# Tuning a minibinder against a bacterial N-acetyltransferase

Our target is a bacterial N-acetyltransferase.

Target sequence: MEKDYLIRLEQPADYRETEAMVREAFWNVYRPGCYEHYVLHVLRKSSEFVPQLNLVMEKGHQIIGQICFVKAKMVDKNGNEVPVLTFGPLSIAPAYQRKGYGKKLLDYGIAQARKWGALYYALKVT

Starting minibinder: MPRAELELSDELLERARRLAGHPEDRSAAYRAIAETLARVFALGFEALAAASGEDEVEVIVKLGQYLVRVRKVGDRRTVVVSPR

Every structure and every shift in binding described here is a computational prediction, unconfirmed by measurement.

## 1. R3V+G44M

We begin with R3V+G44M, which is predicted to weaken binding greatly. In the binder's first strand, R3 lies against target V75 and shares a backbone hydrogen bond with it; valine keeps neither contact. In the second helix, G44 only grazes target T86 and F87, whereas methionine presses on T86, and the binder shifts. Crowding may be responsible, but we cannot separate the changes. The starting design remains our incumbent, the best so far.

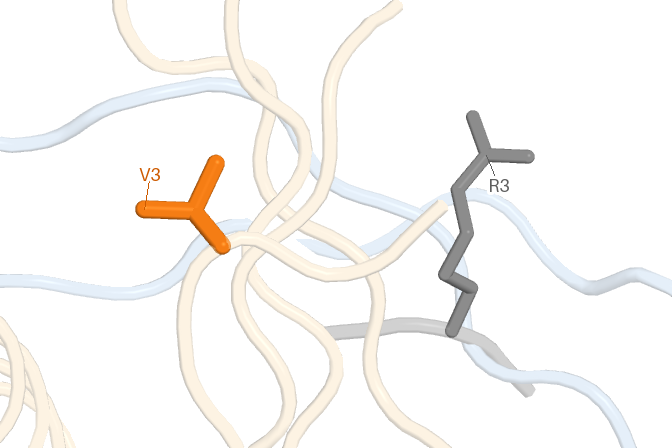
R3V, with the old binder overlaid on the new pose, the old side chain gray and the new one orange; target residues, blue in close-ups, are too distant to appear. Throughout, dashed lines are the polar contacts of just the one model drawn; the description keeps to bonds found in a majority of the models.

## 2. E5H+L19A

With E5H+L19A, predicted binding is about the same, so we keep the incumbent. Binder E5, in the first strand, makes a backbone hydrogen bond and a salt bridge with target K73; histidine holds no steady contact. In the first helix, alanine gives up most of L19's contact with target Y38 and H41. The binder shifts, bringing its L12 and R15 against target Y38, which may compensate.

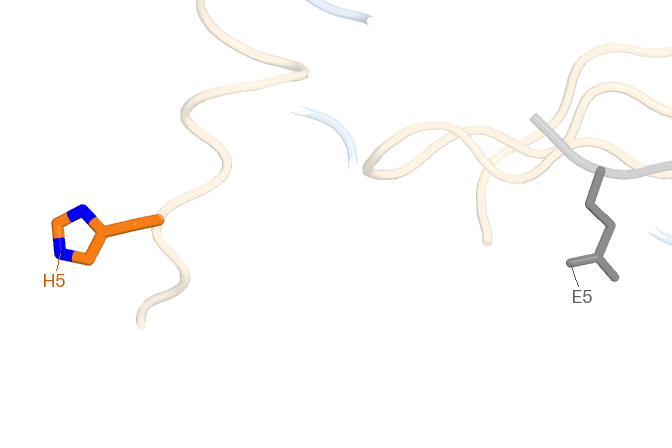
E5H, with the old binder overlaid on the new pose and no target residue near enough to draw.

## 3. L19M+F41M

L19M+F41M also leaves predicted binding level and is not kept. Binder M19 meets target Y38 and H41, as leucine does. In the second helix, M41 retains phenylalanine's contacts with target L43 and V70 but loses F87 and G88. A flexible hydrophobic side chain seems a passable substitute, at least in this pairing.

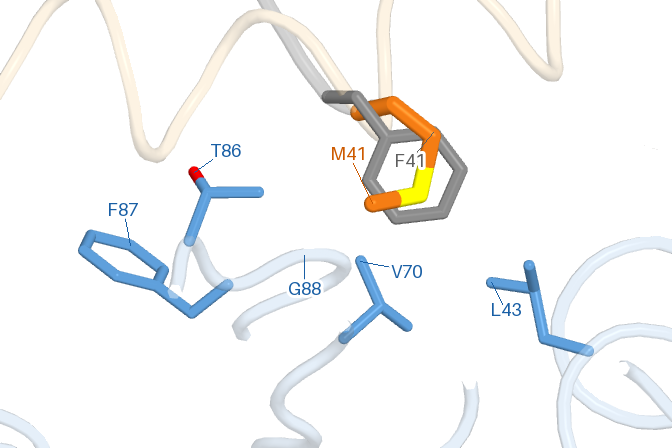
F41M among target L43, V70, T86, F87 and G88.

## 4. R15L

Now take R15L, in the first helix: the modelled interface neither improves nor deteriorates appreciably. Arginine touches target V42 but sits near the like charge of target K45. Leucine removes that repulsion and meets target Y38 instead, while binder E5 loses its salt bridge. Gains and losses may cancel, and the incumbent stays.

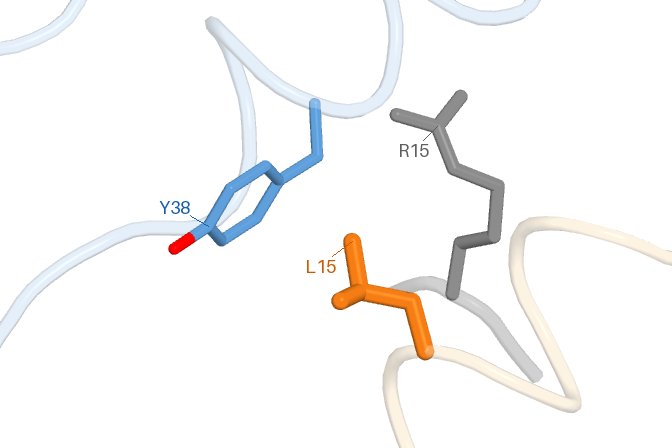
R15L beside target Y38, with the old binder overlaid on the new pose.

## 5. E7D

E7D makes little difference to predicted binding and is set aside. In the first strand, E7 just brushes target E48, and the shorter aspartate has no stable partner. The binder moves, losing its backbone bonds to target K73 and V75 while finding target M74 and K77. Notice that similar outcomes can conceal different poses.

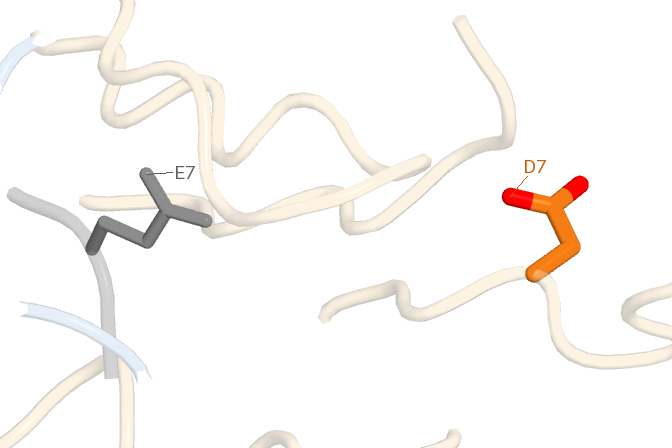
E7D, with the old binder overlaid on the new pose and no target residue within drawing range.

## 6. E5R

Reversing a charge with E5R leaves predicted binding essentially unchanged, so the incumbent stands. The salt bridge to target K73 disappears, as we would expect between positive side chains, and the strand's backbone pairing goes too. In the shifted pose, binder S52 and V57 reach target M74, perhaps offsetting the loss.

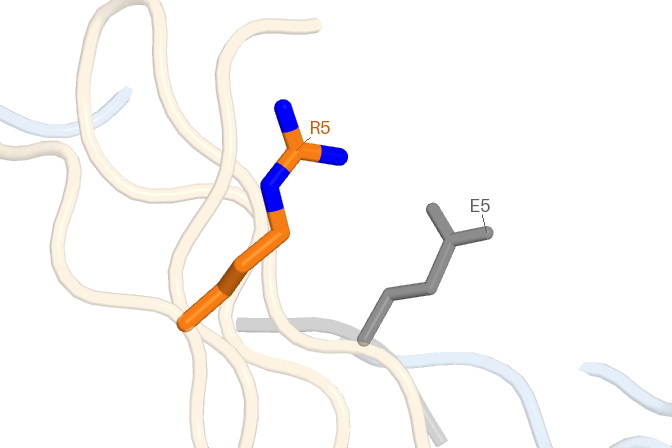
E5R, with the old binder overlaid on the new pose and the target too distant to draw.

## 7. L37F

L37F is predicted to strengthen binding. From the binder's second helix, leucine reaches only target V39. Phenylalanine spans V39, V42 and L43, a hydrophobic patch on the target's helix, and binder T36 also settles against V39. The larger ring probably fills space that leucine leaves open. We carry F37 forward in a new incumbent.

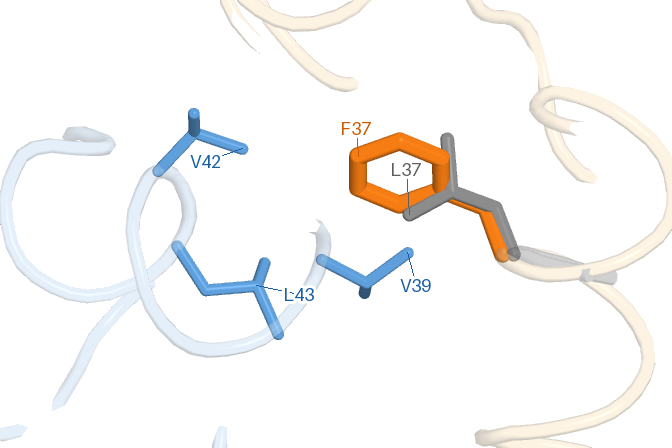
L37F with target V39, V42 and L43.

## 8. F41Q

With F41Q, the modelled interface deteriorates sharply. Binder F41 nestles among target L43, V70, F87 and G88. Glutamine exchanges that packing for a hydrogen bond to the G88 backbone, which apparently cannot pay for putting a polar group in greasy surroundings. We keep phenylalanine.

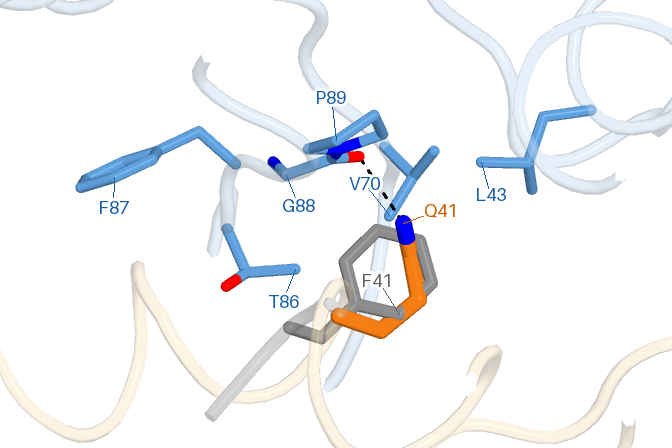
F41Q with target L43, V70, T86, F87, G88 and P89.

## 9. A16L

Next comes A16L, in the first helix, and it is predicted to weaken binding substantially. Alanine rests on target V42; leucine touches Y38 and V39 as well. However, binder R15 loses target V42, and binder T36 loses target V39. The added bulk may be wedging its neighbours away, so alanine stays.

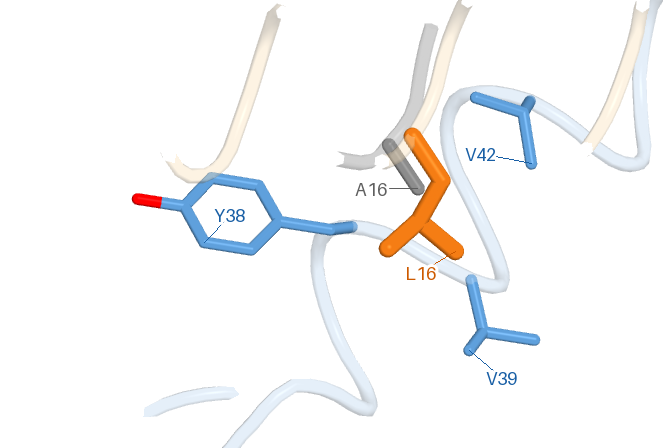
A16L with target Y38, V39 and V42.

## 10. E5H+G44S

The modelled interface deteriorates with E5H+G44S, and neither change is kept. Binder H5 preserves the backbone bond to target K73 but loses the salt bridge. Binder S44 adds hydrogen bonds to target T86 and the F87 backbone, while binder L6 leaves target E48 and V70. Both replacements of G44 accompany a setback, suggesting limited room there, although neither is tested alone.

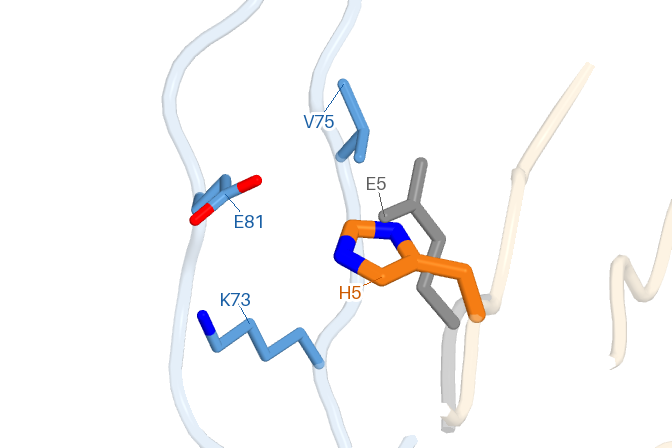
E5H with target K73, V75 and E81.

## 11. F41W

F41W is predicted to weaken binding by a wide margin. Tryptophan keeps target L43 and meets T86, but loses V70, F87 and G88. Recall that glutamine also fares badly, while methionine is tolerated alongside L19M. This pocket appears to want a hydrophobic group no larger than phenylalanine, which we retain.

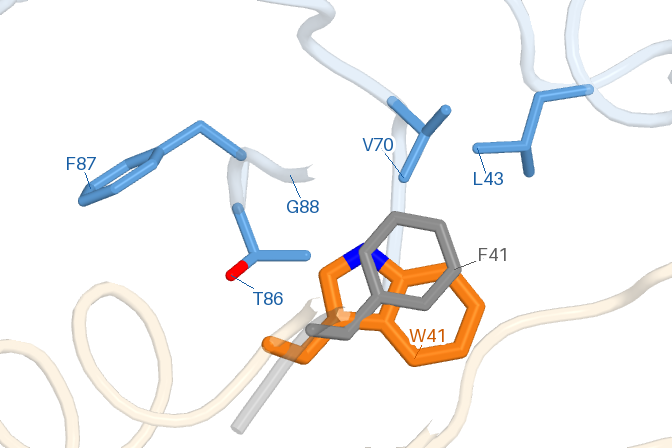
F41W with target L43, V70, T86, F87 and G88.

## 12. L43E+L63V

With L43E+L63V, the modelled interface improves. The binder's own L43, in its second helix, leans on target F87; glutamate instead accepts a hydrogen bond from target Y30, a natural pairing of carboxylate and hydroxyl. Binder position 63, in the second strand, has no lasting target contact before or after, so any effect is presumably indirect. We cannot credit either change alone, and both enter the incumbent.

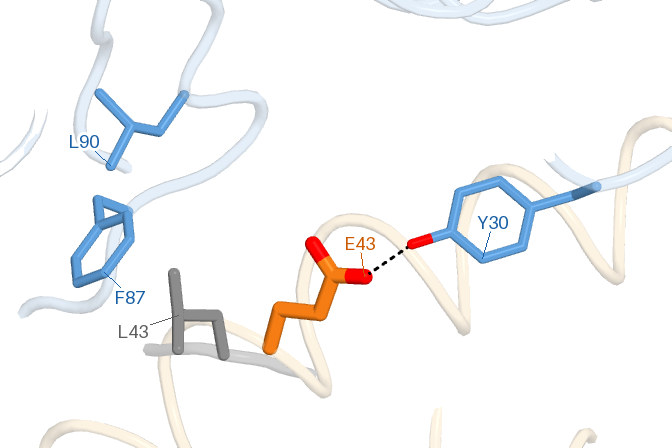
L43E with target Y30, F87 and L90.

## 13. E5H+E43L

Predicted binding holds steady under E5H+E43L, and the incumbent remains. Histidine keeps the backbone bond to target K73 without the salt bridge, and ends the like-charge approach to target E81. Leucine trades target Y30 back for F87. The Y30 bond therefore looks dispensable, and binder V63 may matter, though E5H clouds that comparison.

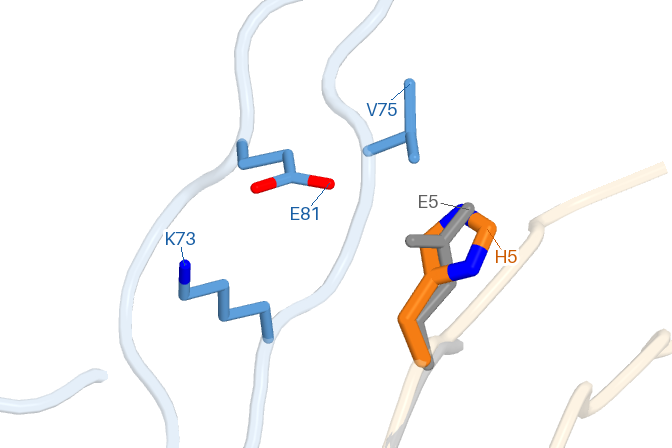
E5H alongside target K73, V75 and E81.

## 14. R15V

R15V is predicted to weaken binding, so arginine stays. Both side chains touch target V42, and binder L48 even gains target F87, so the contacts don't explain the result. One possibility is that branching next to the backbone makes valine a poorer helix former than arginine or the leucine tolerated earlier.

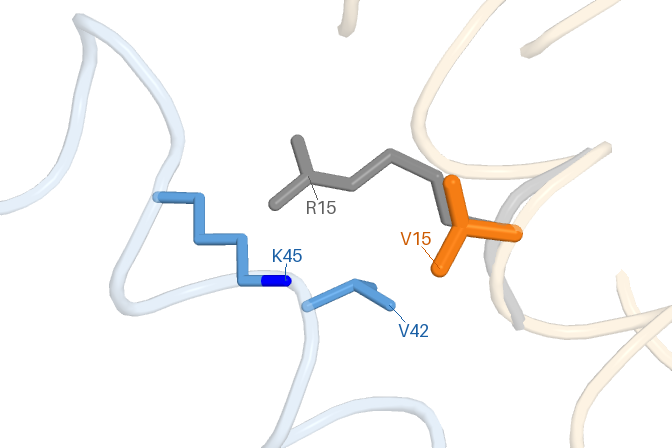
R15V with target V42 and K45.

## 15. F37E

Under F37E, the modelled interface deteriorates severely. Glutamate still reaches target V39 but abandons V42 and L43. Placing a charge against this hydrophobic patch probably adds a cost for shedding water to the loss of the ring's coverage. We keep F37.

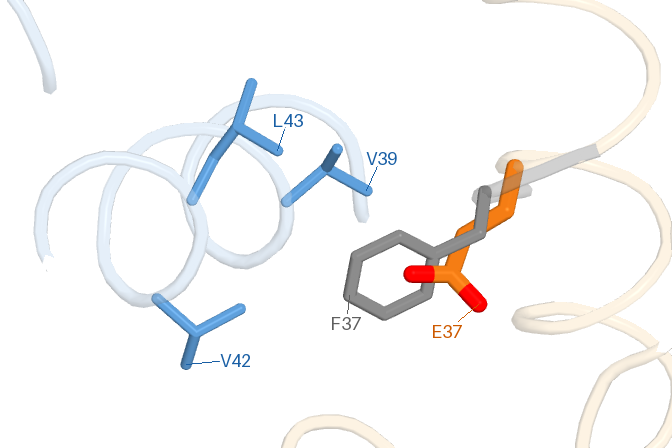
F37E with target V39, V42 and L43.

## 16. L19Y+L48F

L19Y+L48F is predicted to weaken binding and is dropped. Binder Y19 has the same partners as leucine, target Y38 and H41. In the second helix, F48 keeps target T86, L123 and V125 and adds F87 and I110. These contacts offer no clear explanation, and either ring could be responsible.

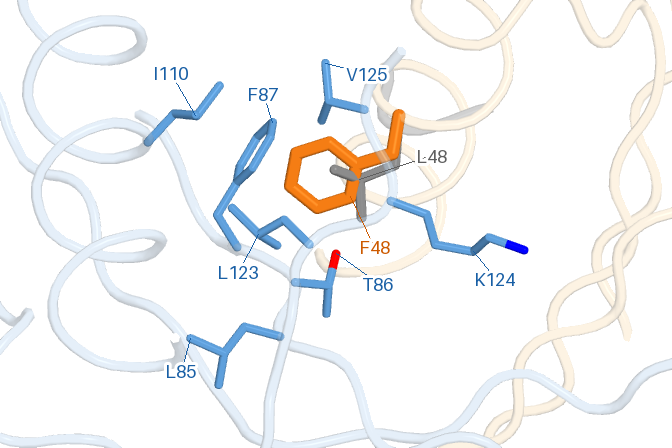
L48F with target residues including T86, F87, I110, L123 and V125.

## 17. L6R+R15E

With L6R+R15E, the modelled interface deteriorates, leaving the incumbent in place. Binder L6 sits against target V70 and A72, and binder R15 against target V42; neither replacement finds a steady partner. The binder shifts, and its first strand loses its backbone pairing with the target. Arginine may suit leucine's nonpolar site poorly, but this trial does not isolate it.

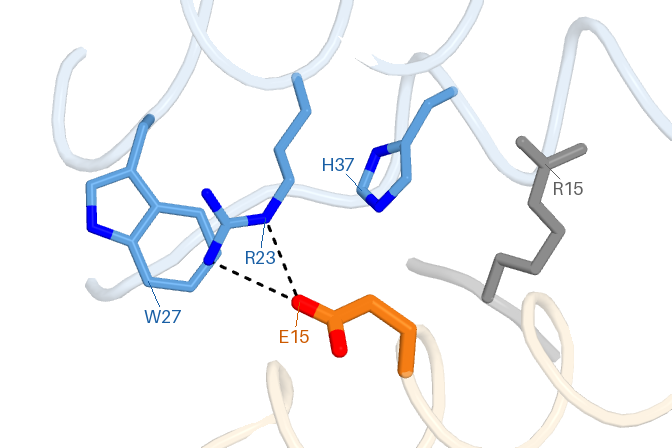
R15E with target R23, W27 and H37, the old binder overlaid on the new pose.

## What this target wants from a binder

Our best design carries L37F+L43E+L63V. It is predicted to bind far better than the start, and its interface is modelled with confidence.

Final sequence: MPRAELELSDELLERARRLAGHPEDRSAAYRAIAETFARVFAEGFEALAAASGEDEVEVIVKVGQYLVRVRKVGDRRTVVVSPR

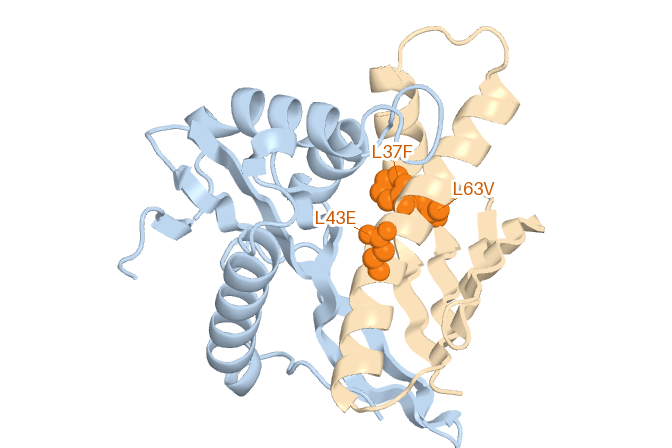
The whole final complex, with the target pale blue, the binder pale orange and side chains that differ from the start as orange spheres.

Above all, the predictions favor well-fitted hydrophobic residues on the binder's second helix: F37 over target V39, V42 and L43, and F41 among target L43, V70, F87 and G88. They also favor binder E43 and V63 together, without settling their separate contributions.

Around that core, they favor a small alanine at binder position 16. Paired changes give more tentative support to keeping G44 and the leucines at 6, 19 and 48. The binder's R3 and E5 pair with the target backbone at V75 and K73, although the E5 salt bridge appears optional.

They argue against a negative charge at binder position 37, a polar or oversized residue at 41, extra bulk at 16 and valine at 15. In these models, a larger side chain can touch more of the target and still make a poorer design, so size and chemistry must both suit the site.